Engineer: The target is the protein component of ribonuclease P from an unclassified Nitrospirota bacterium: MARLSEDRSFFLKKSGDIERVKKTGRRLPTPLFNLMSCRSDMPHARVGVIVGKRLGGAVVRNRAKRLFRELARRVRGRLVPGRDLLIFPRHGALEAAPLVLQEAWLAALRQQALMRSSEEA

The starting binder is a 69-residue minibinder: SVEEEAKKLFEEAKKIGSDDAYYALTKLIQSYMEEYKDDPELMEFLEKIFNAVFNAQLELMLGMPFNNQ

Modelled complex:
């Protein structure tokens, strides 16, 4: 389980870093979310969750943000270092079964080569 | 041509103005990119329009301009 200090270094906070990924990141559309990723000089991966106004009101958006931050924490140690990721939840993310969302998340990470090779099989 | 079809579909997706319409188009363009991997000039076009459609989808969802270049 990630500690608060690990969350601070793991989750993207600075607007400049977020804007850089928005501008230059590799794009991946999925049924449940959109993913962007780019290289960084950091010794570890970082993740930002960006929830748009069209997803819903504050309660819905906070729930989506919490859900995707937890998904990211679960793989923190397995992410390729030197990568910044942005996740943009789509309408279906909160309606998907938890296992369906988790598998979509892992599949997206593998498709973008963002997972370390411990799953070579 | 694939280029003319993609441009036409982008204009139609804009008229529909829905997250699902943009998503469907991004998937179609990805299938073209897989089919035409051996055509570098077409791939360059497909990458540009893929990025434009993806950005339009995000602009819709965020409610603000996205990656304006």
């Amino acid at each position: 389980m990630a500690r608060l200090s690990e969350d601070r270094s793991f989750f993207l906070k600075k607007s400049g870093d977020i804007e850089r990924v928005k501008k230059t990141g590799r794009r991946l559309p999925t049924p449940l979310f959109n993913l962007m990723s780019c290289r960084s000089d950091m010794p570890h991966a970082r993740v930002g969750v960006i929830v748009g106004k069209r997803l819903g009101g504050a309660v819905v958006r906070n729930r989506a943000k919490r859900l995707f931050r937890e998904l990211a924490r679960r793989v923190r140690g397995r992410l390729v270092p030197g990568r910044d990721l942005l996740i943009f939840p789509r309408h279906g993310a909160l309606e998907a079964a938890p296992l369906v969302l988790q598998e979509a998340w892992l599949a997206a990470l593998r498709q973008q080569a963002l997972m370390r090779s411990s799953e070579e099989a | 041509s694939v280029e003319e079809e993609a441009k036409k579909l982008f204009e139609e997706a804009k008229k529909i103005g829905s997250d699902d319409a943009y998503y469907a188009l991004t998937k179609l363009i990805q299938s073209y990119m897989e089919e035409y991997k051996d055509d570098p000039e077409l791939m360059e076009f497909l990458e540009k329009i893929f990025n434009a459609v993806f950005n339009a989808q995000l602009e819709l969802m965020l409610g603000m301009p996205f990656n304006n270049q």

Where does it sit?

Analyst: Its second and third helices and a following loop cover target strands bearing Arg27, Pro29, Asn34, Met36 and Phe88, with Lys22, Arg54 and Arg90 nearby. All structures and mutation outcomes here are computed predictions, not measurements.

Engineer: The first trial changes the binder's Tyr23 to Ala and Met61 to Gln. Harmful or helpful?

Analyst: Very harmful, the prediction says. In helix 2, Tyr23 lies against target Pro29, Thr30, Pro31 and Arg90; alanine keeps none of that. In helix 3, Gln61 finds new hydrogen bonds, but both binder salt bridges to target Arg90 disappear. Neither mutation can be blamed alone.

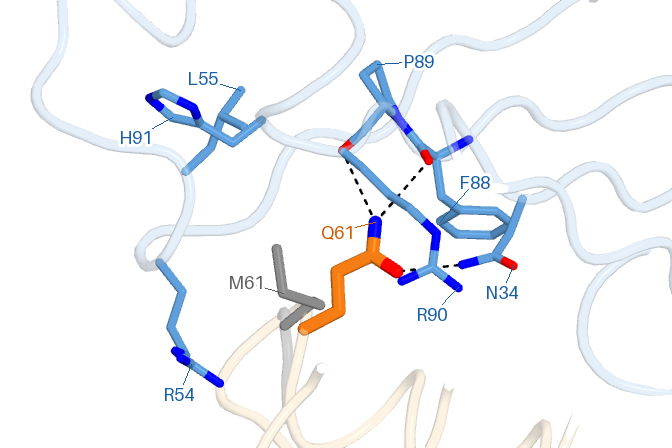
Met61 to Gln near target Asn34, Phe88 and Pro89, with the old side chain gray, the new orange and target residues blue. Throughout, dashed lines are the polar contacts of just the one model drawn; the text goes by what most predictions agree on, which may be fewer bonds.

Engineer: After Tyr23 to Val and Leu58 to Val, does it bind more or less avidly?

Analyst: Far less, by prediction, with no reliable placement. Both side chains shrink, perhaps removing support, including helix 3's Leu58 contact with target Asn34 and Phe88.

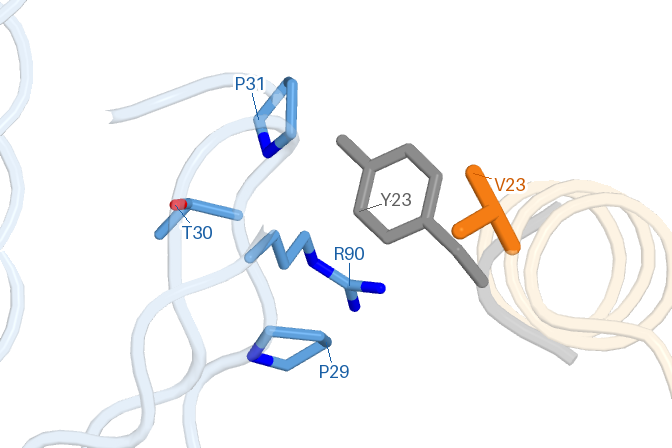
Tyr23 to Val beside target Pro29, Pro31 and Arg90.

Engineer: Should Asn55 to Asp and Leu62 to Val go into affinity maturation?

Analyst: Yes; together they are predicted to boost binding, and they make the new incumbent, our best so far. In helix 3, Asp55 turns a hydrogen bond with target Arg27 into a salt bridge, while Val62 only grazes target Phe88, where leucine packed. Charge pairing plausibly helps, but it isn't isolated.

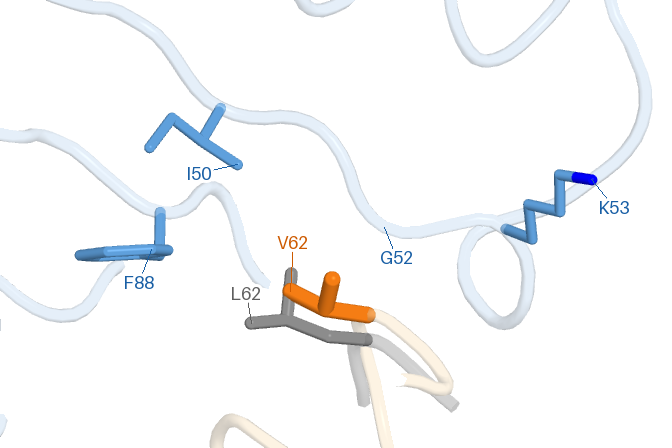
Leu62 to Val near target Ile50, Gly52, Lys53 and Phe88.

Engineer: Does Leu60 to Lys hurt or help?

Analyst: It hurts badly in the model, leaving no dependable pose. Leu60, in helix 3, rests against target Arg54, so like charges may repel in this setting.

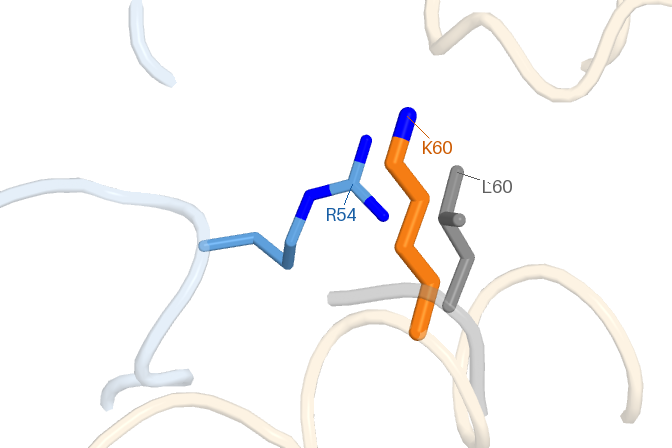
Leu60 to Lys beside target Arg54, overlaid on the earlier pose.

Engineer: Is binding tighter or looser after Tyr23 to Ile?

Analyst: Much looser, as predicted, and the docking is uncertain. This single change suggests that hydrophobicity cannot replace the ring's broad contact with the target's prolines and Arg90.

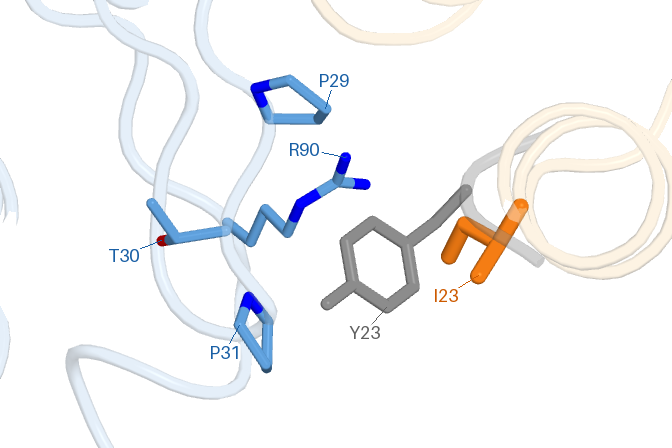
Tyr23 to Ile beside target Pro29, Pro31 and Arg90.

Engineer: Are Asp19 to Asn and Leu60 to Arg worth carrying forward?

Analyst: No; predicted binding collapses, without a trustworthy pose. The pair removes a helix 2 charge that pairs with target Arg90 and puts a positive one near target Arg54. Either could matter.

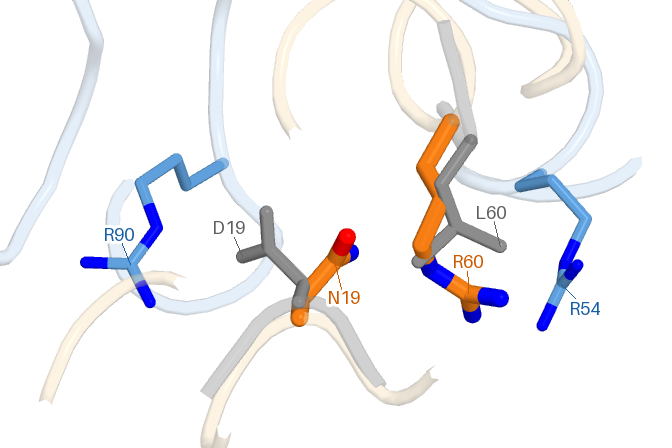
Asp19 to Asn and Leu60 to Arg with target Arg90 and Arg54, overlaid on the earlier pose.

Engineer: Asp20 to Lys, Phe54 to Tyr, Leu58 to Lys and Phe66 to Met: harmful or helpful?

Analyst: Severely harmful, the model suggests, and it cannot place the binder convincingly. Asp20's charge is reversed beside target Arg90, and three hydrophobic contacts change at once, so the cause is unresolved.

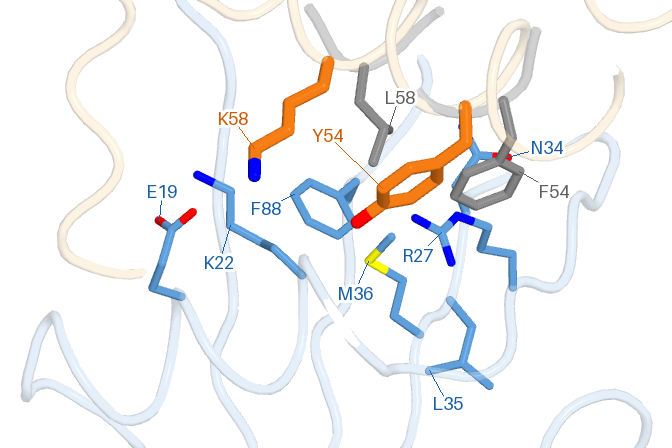
Phe54 to Tyr and Leu58 to Lys near target Arg27, Asn34, Met36 and Phe88, overlaid on the earlier pose.

Engineer: More or less avid after Gln57 to Trp and Leu60 to Val?

Analyst: Neither; predicted binding looks unchanged, so the incumbent stays. In helix 3, Trp57 packs against target Pro29, Asn34 and Arg90, where glutamine made little contact. But Val60 only brushes target Arg54, and binder Met61 loses its backbone hydrogen bonds. Gains and losses may cancel.

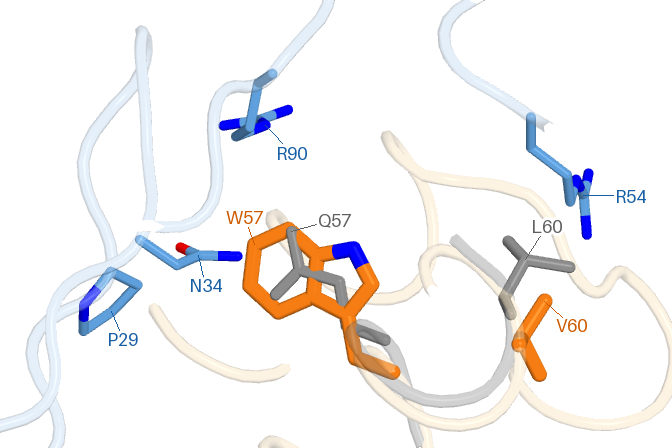
Gln57 to Trp and Leu60 to Val with target Pro29, Asn34, Arg54 and Arg90.

Engineer: Should Pro65 to Lys go into the maturation round?

Analyst: Yes; it improves predicted binding and joins the incumbent. This loop proline has no lasting target contact, whereas Lys65 hydrogen-bonds through its backbone to target Lys22. Binder Met64 also settles onto target Phe88, though Met61's backbone bonds go. Freeing the loop from proline's constraint may matter more than the charge.

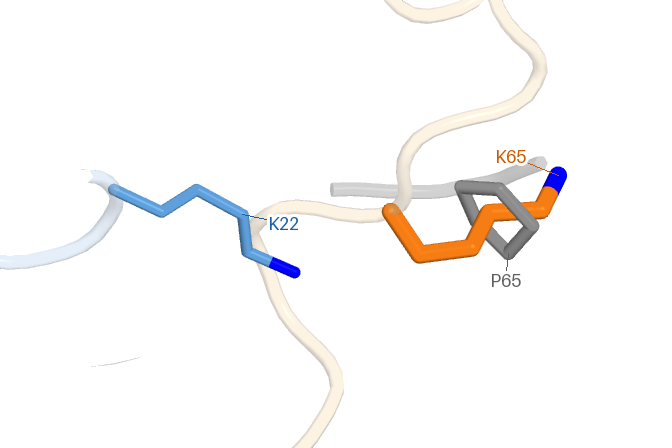
Pro65 to Lys beside target Lys22.

Engineer: Is Asp20 to Phe harmful or helpful?

Analyst: Strongly harmful, by prediction. Helix 2 loses a salt bridge to target Arg90, the ring finds no stable partner, and binder residues 60 and 61 stop packing against target Arg54. The acid seems important.

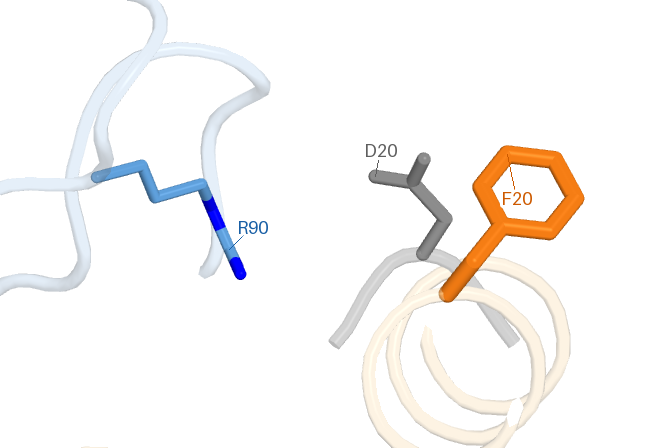
Asp20 to Phe near target Arg90.

Engineer: With Thr26 to Leu, Phe50 to Tyr, Gln57 to Trp and Leu60 to Met, is binding stronger or weaker?

Analyst: Weaker, in the model. Leu26 in helix 2 and Tyr50 in helix 3 still touch target Pro29, and Tyr50 hydrogen-bonds to target Arg27's backbone. Trp57 reaches target Phe88, and Met60 stays on target Arg54. These contacts don't explain the decline.

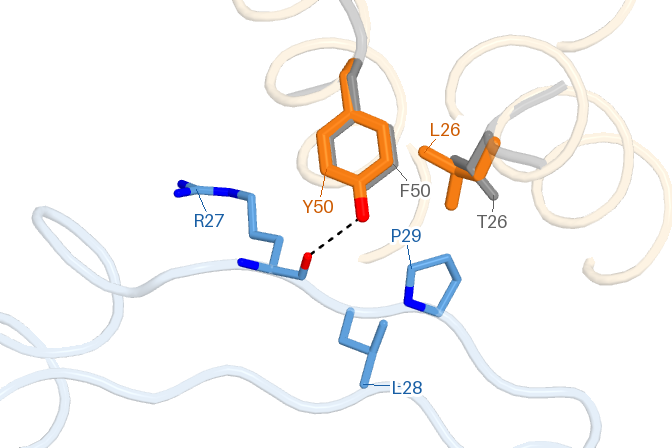
Phe50 to Tyr and Thr26 to Leu with target Arg27, Leu28 and Pro29.

Engineer: Do Thr26 to Met and Met61 to Phe belong in maturation?

Analyst: Not as a pair; they are expected to undermine binding. They keep their respective target partners, Pro29 and Arg54, but binder Gln30 slips off Pro29, perhaps displaced by the added bulk.

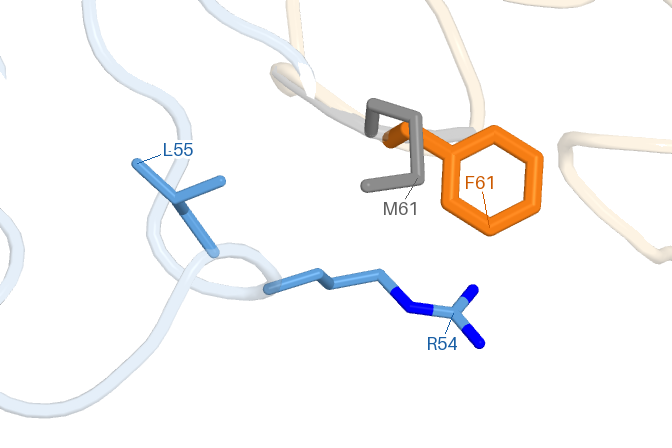
Met61 to Phe beside target Arg54 and Leu55.

Engineer: Do Asn51 to Tyr and Met64 to Asp harm or help?

Analyst: They harm predicted binding. Tyr51, in helix 3, stays against target Arg27. In the loop, Asp64 trades packing on target Lys22 and Phe88 for contact with Lys53, and binder Lys65 loses its backbone bond. That rearrangement may be the cost.

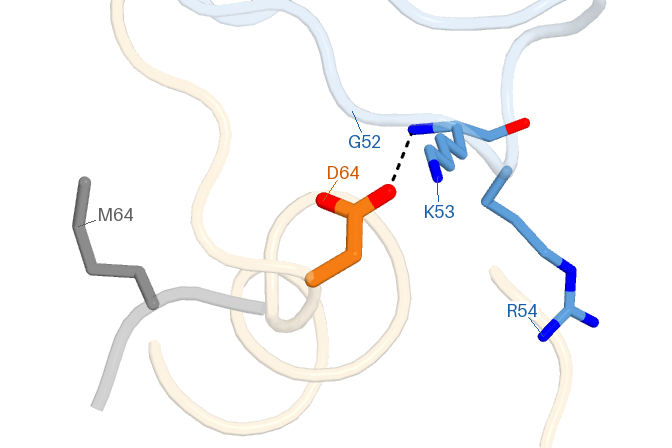
Met64 to Asp near target Gly52, Lys53 and Arg54, with the old binder overlaid on the new pose.

Engineer: More or less avid after Tyr23 to Leu and Leu58 to Val?

Analyst: Much less, the prediction says. Leu23 retains target Pro31 and Arg90 but misses Pro29 and Thr30. Val58 still reaches target Phe88, though binder Met64 leaves it. The missing ring is again a likely contributor.

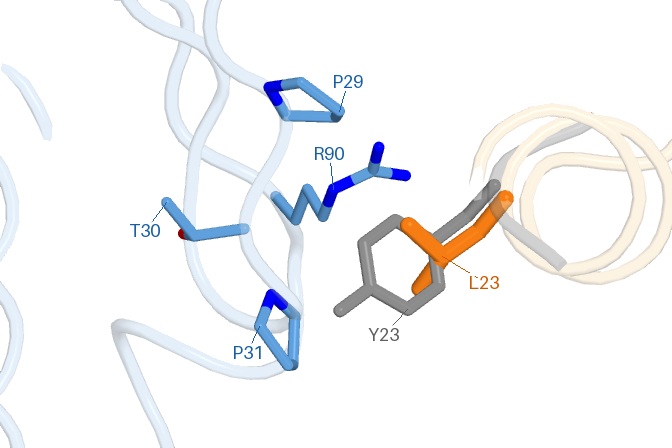
Tyr23 to Leu beside target Pro29, Thr30, Pro31 and Arg90.

Engineer: Should Phe54 to Ser and Asp55 to Glu advance?

Analyst: No; modelled binding falls sharply. Phe54, in helix 3, spans target Arg27, Leu28, Pro29, Asn34 and Met36, while serine offers only a hydrogen bond to Arg27. Glu55 preserves the salt bridge, so lost packing is the likelier cause.

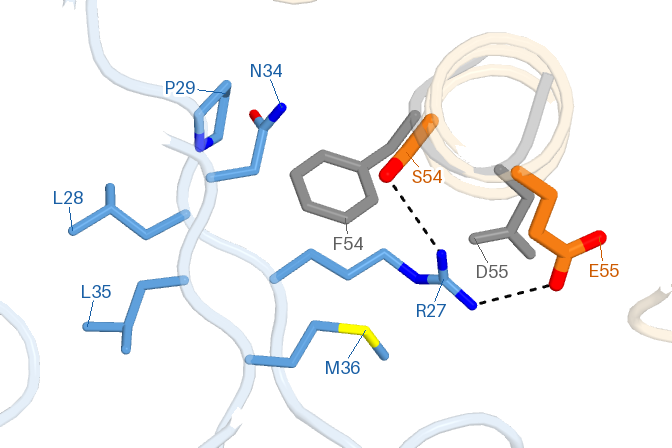
Phe54 to Ser and Asp55 to Glu with target Arg27, Pro29, Asn34 and Met36.

Engineer: Thr26 to Met, Gln57 to Trp, Leu60 to Lys and Met61 to Phe: harmful or helpful?

Analyst: Helpful, by prediction, and all four enter the incumbent. Trp57 covers target Asn34, Phe88 and Arg90, while Met26 stays on target Pro29. Phe61 and Lys60 lie against target Arg54, with Lys60 making a backbone hydrogen bond despite the like charges. Binder Asp19 and Asp20 also engage target His91. Lys60 alone and the Met26 and Phe61 pair fared poorly earlier, so the benefit seems to depend on context.

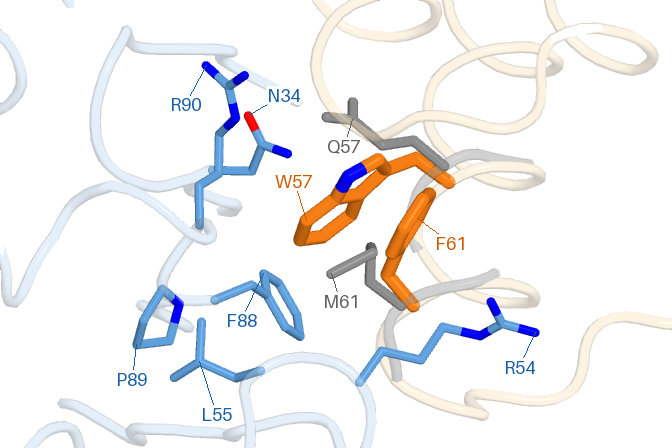
Met61 to Phe and Gln57 to Trp with target Asn34, Arg54, Phe88 and Arg90.

Engineer: Tighter or looser after Asn51 to Tyr and Val62 to Gln?

Analyst: Far looser, as modelled. Tyr51 keeps target Arg27, and Gln62 keeps target Phe88 while hydrogen-bonding to Gly52's backbone. Yet the contacts with target His91 vanish, and binder Trp57 leaves target Arg90. Either mutation might shift the fit.

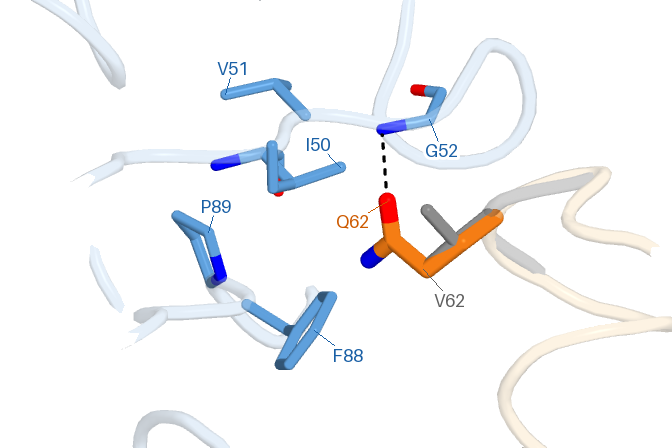
Val62 to Gln near target Gly52 and Phe88.

Engineer: Should Asn51 to Val go into maturation?

Analyst: Optional; predicted binding is about the same, and the incumbent stands. Valine leans on target Arg27 as asparagine does, suggesting that the amide is dispensable.

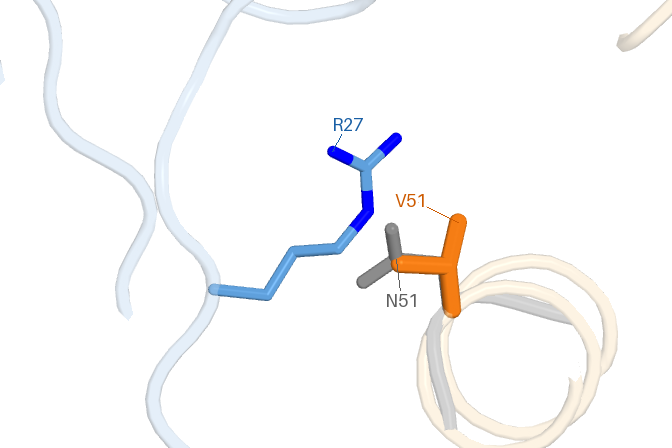
Asn51 to Val beside target Arg27.

Engineer: Which design is best overall?

Analyst: The one carrying Met26, Asp55, Trp57, Lys60, Phe61, Val62 and Lys65. It is predicted to bind far better than the start, with a confidently modelled interface: SVEEEAKKLFEEAKKIGSDDAYYALMKLIQSYMEEYKDDPELMEFLEKIFNAVFDAWLEKFVGMKFNNQ

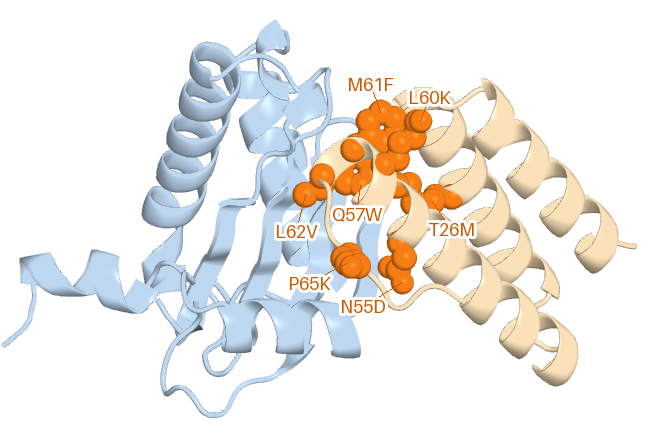
The final complex, with the target pale blue, the binder pale orange and changed side chains as orange spheres.

Engineer: What does this target want from a binder?

Analyst: The predictions favor aromatic rings at binder positions 23 and 54, around target Pro29, and acids at 19, 20 and 55, facing target Arg90 and Arg27. The evidence is cleanest for Tyr23 and Asp20. They also favor hydrophobic side chains at 57, 58, 62 and 64 around target Phe88, and lysine over proline at 65.

Avoid trading those rings for smaller side chains or removing the acids. Treat bulk at 26 and 61 and positive charge at 60 cautiously, since they score well only together and alongside Trp57.